Mutations in a minibinder against an antibiotic biosynthesis monooxygenase family protein

The target was an antibiotic biosynthesis monooxygenase family protein from Enterobacteriaceae, with the sequence: MRDLSPVPEQTIASPRMTRNSLTVFMIKPATLDRVIQATLRTAETARAADGNLRYDFFQDISEPQRLAIFQRWESSDALESWRHQDPVKVYEAFLTDSREAPAGPLWRQVKDIGR

The starting minibinder, which served as the first template, had the sequence: SDAAALTLELIVQLPDGRVLDVTHRSRRGRIDPAAVEAKLRALVGDPEDLADVREAVAALRAILAGRPAPPDSPVEVLARIRPTAAGRLDDDLQ

The two are predicted to dock like this:
């Protein structure tokens, strides 16, 4: 079972621990525009969800297929409540089908998408 | 109208999965990597992490110079650079 959510599993249980995650992914060219639009819609739902502090969507300024999502949530429970909604599950499946293996370096200058 | 001011947000994912987020504002129209390094060092606090901090700063220097990343860097680094809004020229430390 692949979890291609932009958020890795959280192992921290401290009362003061917010949940940060960074996911960088390459998107197949054929679905790039559709992934961007789906991510913009999903980001709106995250920003409206209880416990969301940030949901930022970036694109590499030099490689349009390389996207990134940075998230901050008040807790892992808040993140998981949002992730279990059906539209988010559908988005995560679409993202999974649209990813390809990263090629090249793990660091980039980026710009915001949809802000 | 101090158009030279810049805001950098640096997001670093360490090999162990921790994700650091540093904001640095500059009045001089350029980003000072040494100031960013100082903020990253304060965030990690552990001498064992200093090599990864140096790698993140090396990545920042390459980004600022428009150079390609080393292909085998142990850290993921994203840099968002934008003009600082008027009235926000002070250093914004977390």
């Amino acid at each position: 079972m692949r979890d291609l959510s932009p958020v890795p599993e959280q192992t921290i249980a401290s009362p003061r621990m917010t949940r940060n995650s960074l996911t960088v992914f390459m998107i197949k060219p054929a679905t790039l525009d559709r992934v961007i639009q789906a991510t913009l819609r999903t980001a709106e739902t995250a920003r409206a969800a209880d416990g969301n502090l940030r949901y930022d969507f970036f694109q590499d300024i030099s490689e349009p297929q390389r996207l990134a999502i940075f998230q901050r949530w008040e807790s892992s429970d808040a993140l998981e409540s949002w992730r279990h909604q059906d539209p988010v599950k559908v988005y995560e499946a679409f993202l999974t089908d649209s990813r390809e293996a990263p090629a090249g370096p793990l660091w980039r200058q980026v710009k915001d998408i949809g802000r | 109208s101090d158009a030279a001011a810049l805001t950098l947000e640096l997001i670093v994912q360490l090999p162990d999965g921790r994700v650091l987020d540093v904001t640095h504002r500059s009045r001089r129209g350029r980003i000072d990597p040494a100031a960013v390094e100082a903020k990253l060092r304060a965030l990690v606090g552990d001498p064992e992490d200093l090599a990864d901090v140096r790698e993140a700063v090396a990545a920042l220097r390459a980004i600022l110079a428009g150079r390609p990343a080393p292909p085998d860097s142990p850290v993921e680094v994203l840099a968002r650079i934008r003009p600082t809004a008027a009235g926000r020229l002070d250093d914004d430390l977390q």

All structures and effects on binding were computed, and none was measured by experiment.

In the first step, V77L and L78M likely disfavored complex formation to a large degree. In the binder's third strand, Val77 had formed backbone hydrogen bonds with target Leu106 and Arg108 and rested against Trp107, while binder Leu78 had met target Leu22, Val24 and Val110. Both replacements were hydrophobic, so shape may have been at fault, but the variant could not be placed reliably on the target.

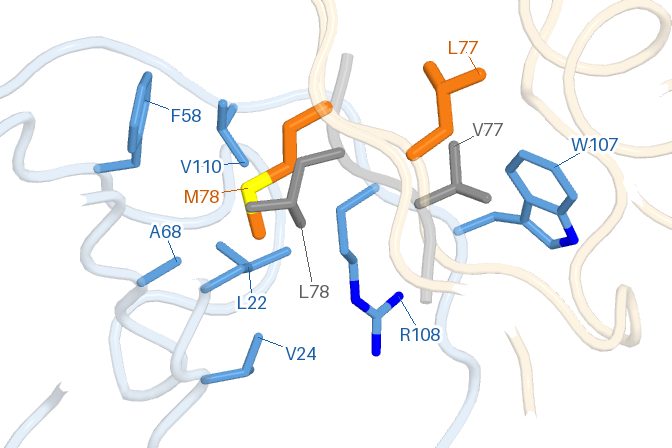
L78M and V77L near target Leu22, Trp107 and Val110, with old side chains in gray, new ones in orange and target residues in blue. Only one of the repeated predictions is pictured each time, with dashes for its possible hydrogen bonds; only those that persist from model to model count as bonds in the text.

For I11V, V75I, V77A and R80E, the predicted binding outlook was strongly negative, and no dependable complex emerged. Ile11, in the binder's first strand, had touched target Leu22, Phe58 and Phe70, so shortening it along with binder Val77 probably cost hydrophobic contact. Binder Arg80, in the third strand, had formed a salt bridge with target Asp112, which glutamate could not retain.

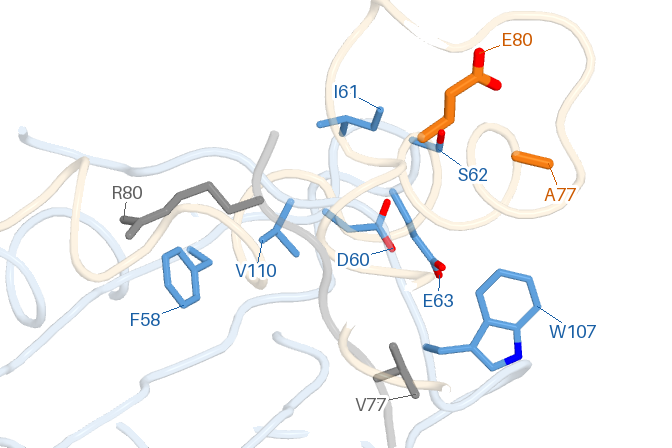
R80E and V77A overlaid on the template's pose, with target Phe58, Trp107 and Val110.

With A62F and I81L in place, the binder plausibly bound the target far worse. Ala62, in its second helix, had lain against target Trp107, whereas its Ile81 had only grazed target Gln109. A phenyl ring may have crowded the tryptophan, though the modelled complex was too uncertain to show this.

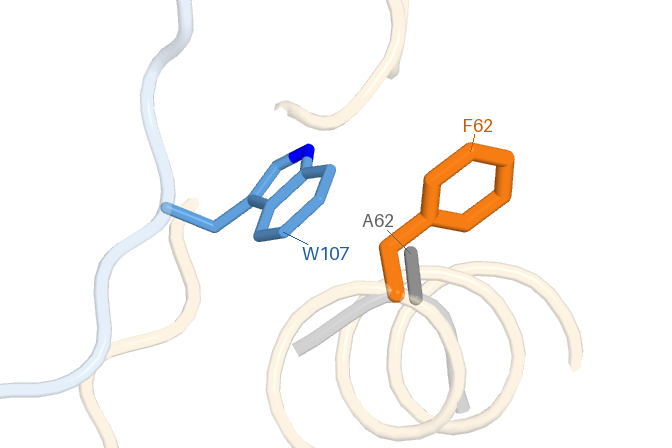
A62F overlaid on the template's pose, with target Trp107.

P68S, S73E, V77L and R80E gave a much worse predicted binder, with no settled position on the target. The binder's loop residues Pro68 and Ser73 had only brushed target Trp107. Its two strand mutations had each appeared in an earlier poor variant and altered firmer contacts, making them the likelier causes, although neither was tested alone.

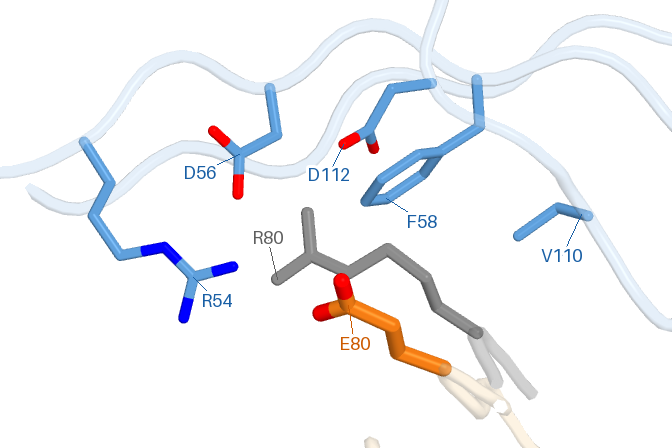
R80E overlaid on the template's pose, with target Arg54, Phe58 and Asp112.

When V19Y and A69F were tried, modelled binding dropped sharply. Val19, in the binder's second strand, had nestled against target Asn20, Ser21, Leu22 and Phe70, and binder Ala69 had reached target Trp107 from a loop. Aromatic rings may have been too large for either site, but no trustworthy arrangement was obtained.

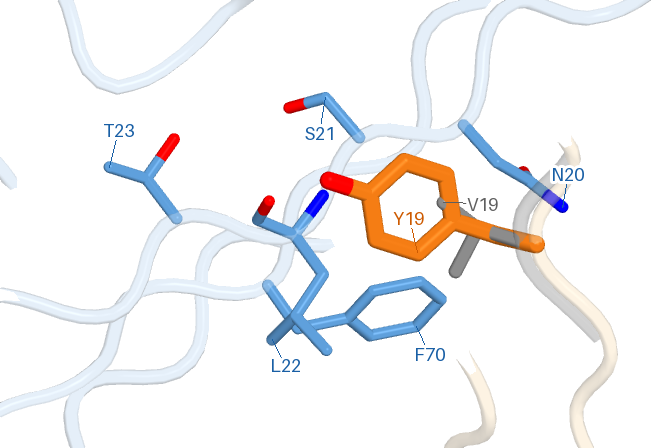
V19Y overlaid on the template's pose, with target Asn20, Leu22 and Phe70.

A59P, S73L, A79P and R80H likely disfavored complex formation severely, leaving the binding mode unresolved. Binder Ala79 had made backbone hydrogen bonds with target Arg108 and Val110, and proline lacks the amide hydrogen that such strand pairing needs. Proline could also have distorted the binder's second helix, where Ala59 had contacted target Trp107.

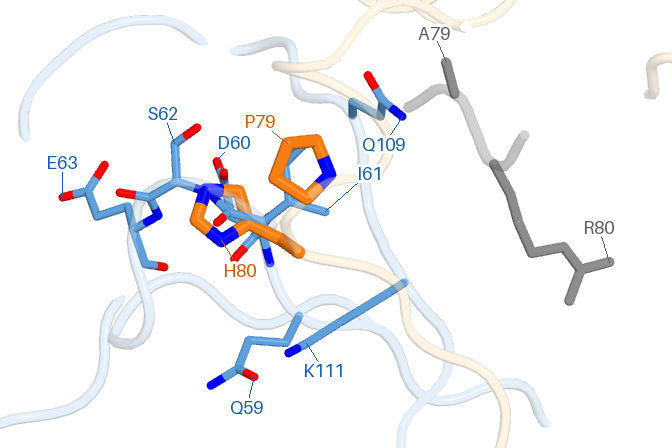
R80H and A79P overlaid on the template's pose, with target Gln59, Gln109 and Lys111.

The computed outlook for I63V, V75I, E76K and L78D was strongly negative. Ile63, in the binder's second helix, had spanned target Trp107, Arg108 and Gln109, and valine offered less reach. Aspartate at binder position 78 would have put a charge against target Leu22, Val24 and Val110, a costly place to shed water. Without a credible complex, both explanations remained inferences.

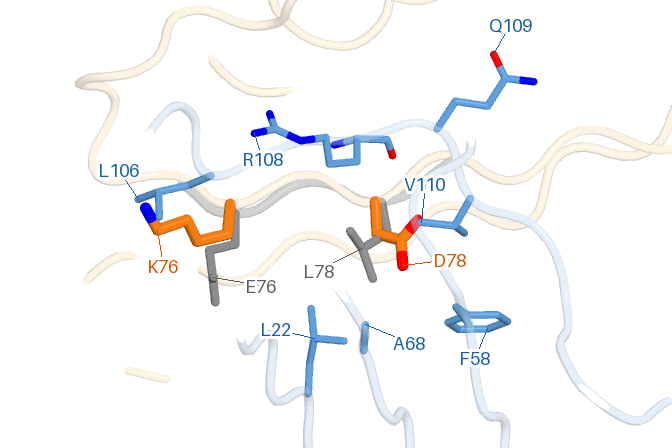
L78D and E76K overlaid on the template's pose, with target Leu22, Leu106 and Val110.

Carrying V19M and V77L, the binder plausibly bound much more weakly, and its placement became uncertain. Each mutation replaced a β-branched valine, well suited to a strand, with a longer side chain. This may have spoiled the fit against target Leu22 and Phe70 in the first case, or target Trp107 in the second.

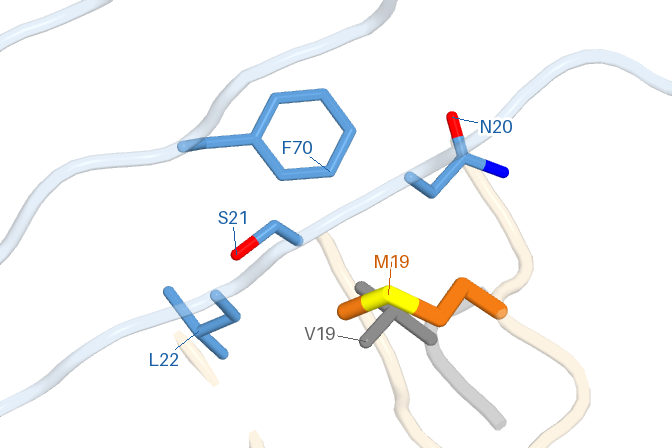
V19M beside target Asn20, Ser21, Leu22 and Phe70.

D21E, I63M, V77Y and R82M made a far worse binder in the prediction, with no reliable contacts to inspect. Asp21, in the binder's second strand, had formed salt bridges with target Arg54 and Arg72; glutamate kept the charge but may have misplaced it. Binder Met63 and Tyr77 also reshaped the surface that had received target Trp107.

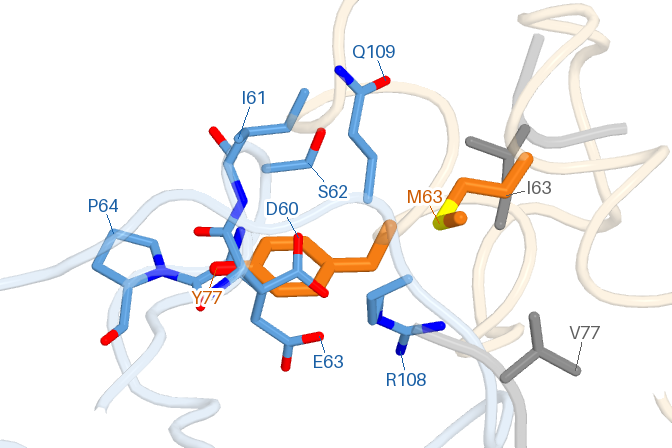
V77Y and I63M overlaid on the template's pose, with target Ile61, Arg108 and Gln109.

On trying A69Y, P70F, E76F and V77I, binding fell steeply according to the model, which found no convincing complex. Binder Ala69, Pro70 and Val77 had all bordered target Trp107. Two new rings in the loop could have obstructed that site, and losing the proline could have loosened it.

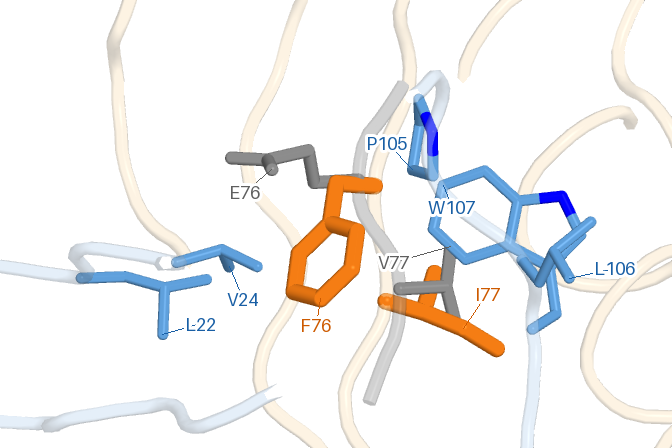
E76F and V77I beside target Val24, Leu106 and Trp107.

I11L, A69P, E76R and R82L likely disfavored complex formation heavily. Leucine changed the branching of binder residue 11, which had faced target Leu22, Phe58 and Phe70, and E76R reversed a charge near target Val24 and Leu106. The variant's position was too doubtful to show which mutation mattered, and the starting design remained the template.

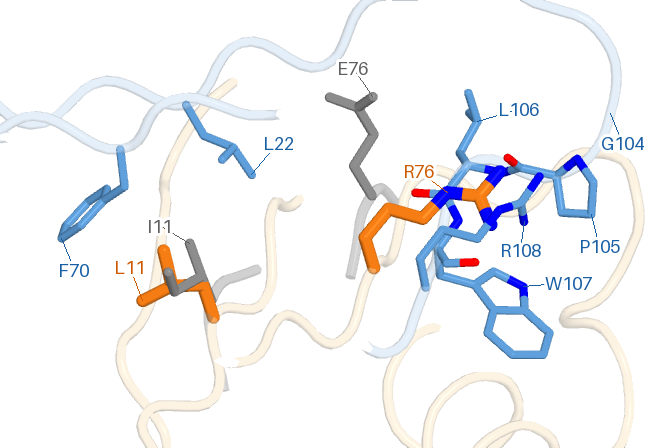
E76R and I11L overlaid on the template's pose, with target Leu22, Phe70 and Leu106.

For A69P and E76T, the binding outlook was likely positive. Binder Pro69 kept the alanine's contact with target Trp107 and may have stiffened the loop. In the binder's third strand, Glu76 had skimmed target Val24 and Leu106, and its replacement lightly touched these as well as target Leu22 and Pro105. An uncharged, strand-favoring threonine plausibly suited this nonpolar patch, although the two effects were not separated. Both mutations entered the template, which suggested that A69P alone had not caused the preceding loss.

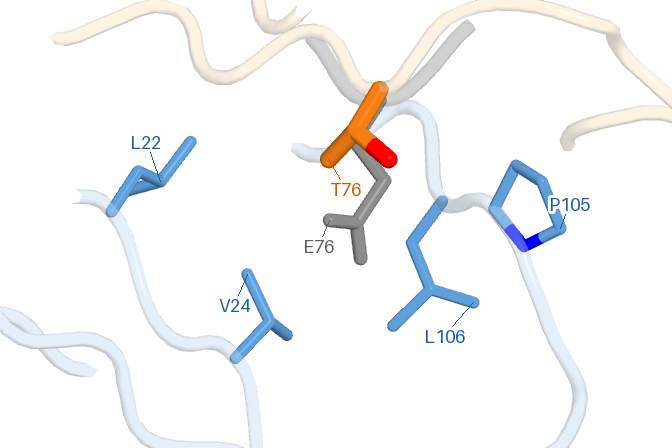
E76T beside target Leu22, Val24, Pro105 and Leu106.

With A4D, A62E, R80S and A86L added, the binder plausibly bound the target better. Binder Arg80 had paired with target Asp112 but also lay near the like charge of target Arg54. The serine gave up the salt bridge, escaped that repulsion, kept contact with target Phe58 and gained Val110, possibly a favorable exchange. Binder Glu62 leaned on target Trp107 as alanine had, while binder loop positions 4 and 86 made no lasting contact before or after. No single mutation could be credited, and all four joined the template.

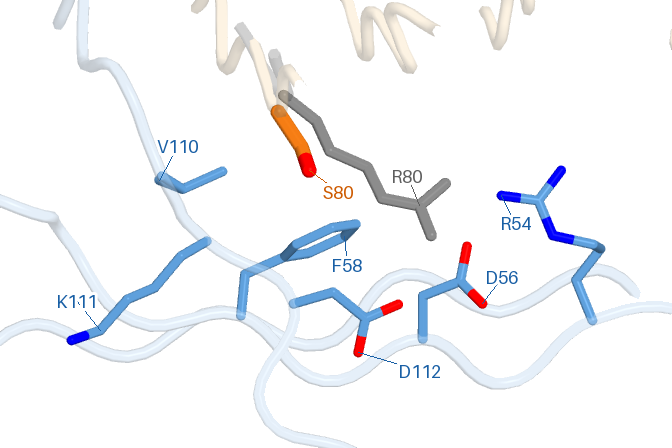
R80S beside target Arg54, Phe58, Val110 and Asp112.

I11H, A59E, P69M and S73V yielded a much poorer predicted binder than this template, with no well-defined complex. Histidine brought polarity to the patch formed by target Leu22, Phe58 and Phe70. The other mutations all altered contacts with target Trp107, to which binder Ser73 had by now formed a hydrogen bond; valine has no hydroxyl to offer there.

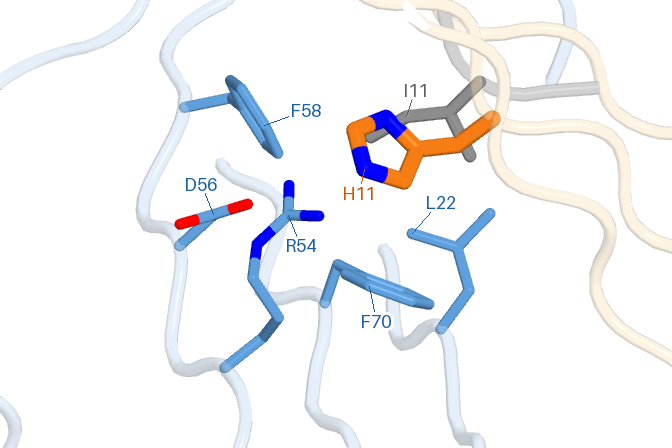
I11H beside target Leu22, Phe58 and Phe70.

The next step tried D4A, A58R, E62L and S80N, and modelled binding dropped. Binder Asn80 gained a hydrogen bond to target Asp112 and still met Phe58, but lost the serine's contact with Val110. In the binder's second helix, Leu62 stayed against target Trp107, whereas position 58 lost its faint contact with that ring. Binder residue 4 remained off the interface. The new bond apparently did not offset the other changes, and the template was kept.

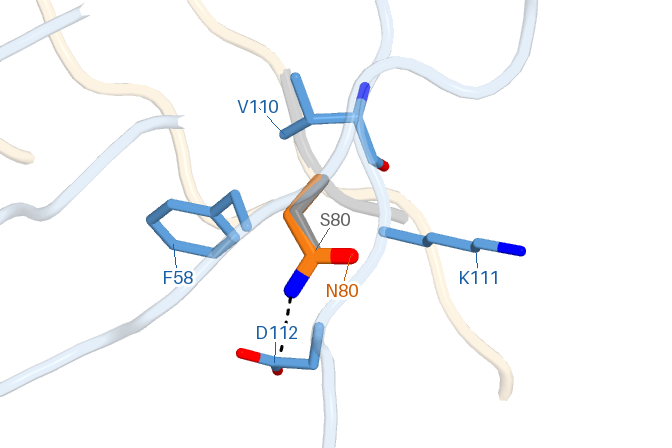
S80N beside target Phe58, Val110 and Asp112.

R18Q, L20R, V77I and A79W likely disfavored complex formation. Binder Ile77 and Trp79 preserved the backbone pairing, and the new tryptophan lay across target Trp107, Arg108 and Gln109. However, binder Glu62 lost target Trp107, and binder Ile63 lost target Arg108 and Gln109, suggesting that the ring had gained its contacts at the helix's expense. Binder position 20 also lost a marginal contact with target Asn20.

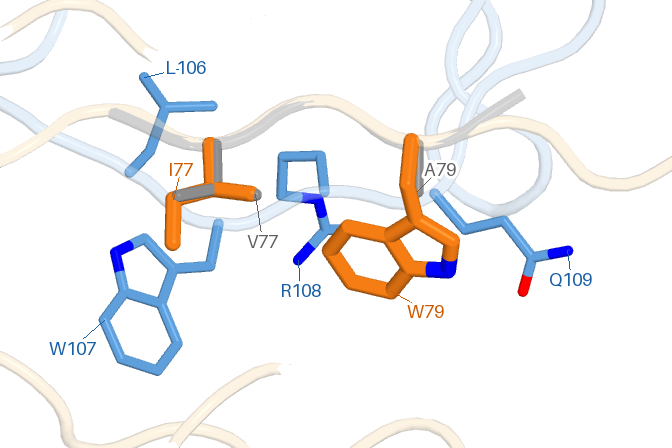
A79W and V77I beside target Trp107, Arg108 and Gln109.

The predicted outlook for D16N, V75S, L78N and S80T was strongly negative, and the binder could not be positioned with any certainty. Its Leu78 had rested on target Leu22, Arg108 and Val110 in the template. Asparagine, like aspartate earlier, was probably too polar for that site, although both came with other mutations.

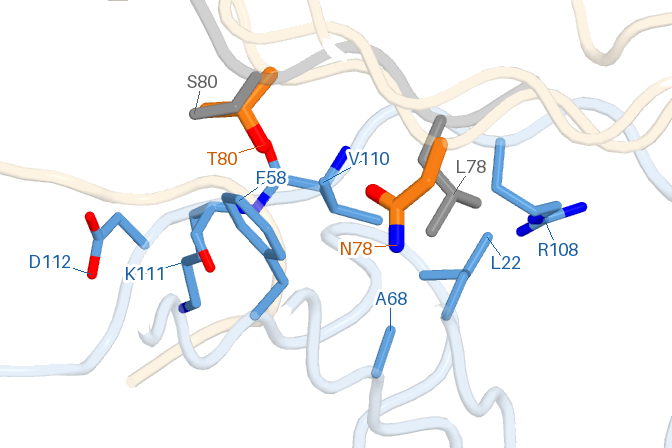
L78N and S80T overlaid on the template's pose, with target Leu22, Phe58 and Val110.

With L20E, S73A, A79G and I81T in place, the binder plausibly bound far worse, and no clear binding mode remained. Flexible glycine may have weakened the strand pairing with target Arg108 and Val110, while S73A removed a hydroxyl beside target Trp107. Binder Leu20 and Ile81 had scarcely reached the target, but might have supported the binder's own fold.

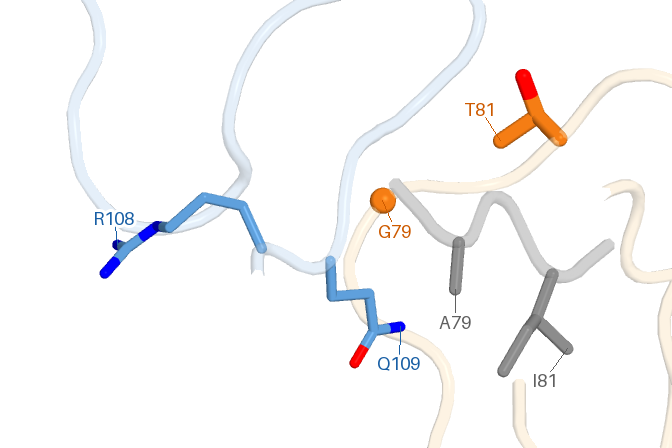
A79G and I81T overlaid on the template's pose, with target Arg108 and Gln109.

A42S and P83R produced essentially no change in predicted binding. These positions, in the binder's first helix and third strand respectively, had no persistent target contact before or after mutation, consistent with the neutral result. Neither mutation was carried forward.

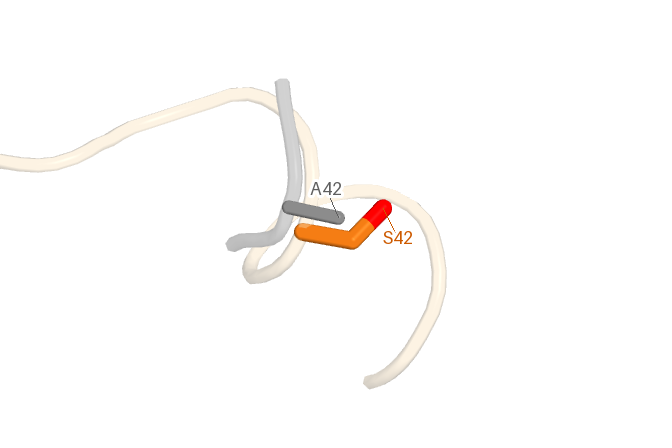
A42S, with no target residue near enough to be drawn.

The best design was therefore the template carrying A4D, A62E, A69P, E76T, R80S and A86L. It was predicted to bind far better than the starting design, through a confidently modelled interface, and had the sequence: SDADALTLELIVQLPDGRVLDVTHRSRRGRIDPAAVEAKLRALVGDPEDLADVREAVAALREILAGRPPPPDSPVTVLASIRPTALGRLDDDLQ

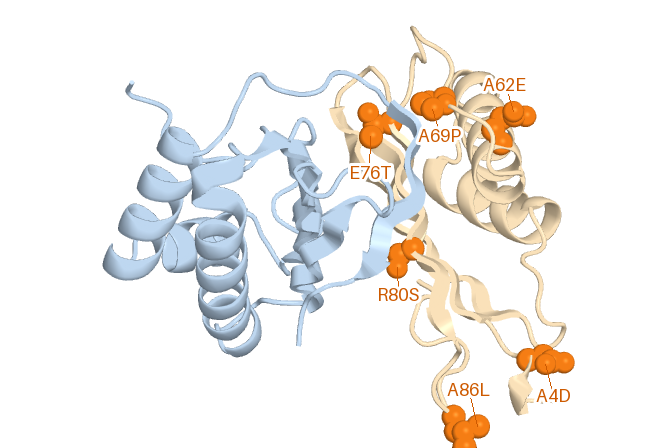
The final complex, with the target in pale blue, the binder in pale orange and side chains that differ from the start as orange spheres.

Overall, the predictions favored a binder whose third strand paired through Val77 and Ala79 with the backbone of target Leu106, Arg108 and Val110, extended by a hydrogen bond from binder Thr76 to the backbone of target Leu106. Branched hydrophobic side chains at binder Ile11, Val19 and Leu78 covered target Leu22, Phe58, Phe70 and Val110. Two binder acids supplied salt bridges, Glu9 to target Arg54 and Asp21 to target Arg54 and Arg72. Target Trp107 was surrounded by binder Glu55, Ala59, Glu62 and Ile63 from the helix, Pro69, Pro70 and Ser73 from the loop, and Val77, with hydrogen bonds from binder Ser73 and the Val75 backbone.

The favored binder combined a rigid proline at position 69, an uncharged threonine at 76 and a small, neutral serine at 80. The predictions went against variants with added aromatic bulk around target Trp107, polar residues at binder positions 11 or 78, proline or glycine at 79, or replacements for the valines at 19 and 77. Because every step combined mutations, these preferences were better supported for the combinations than for any one residue.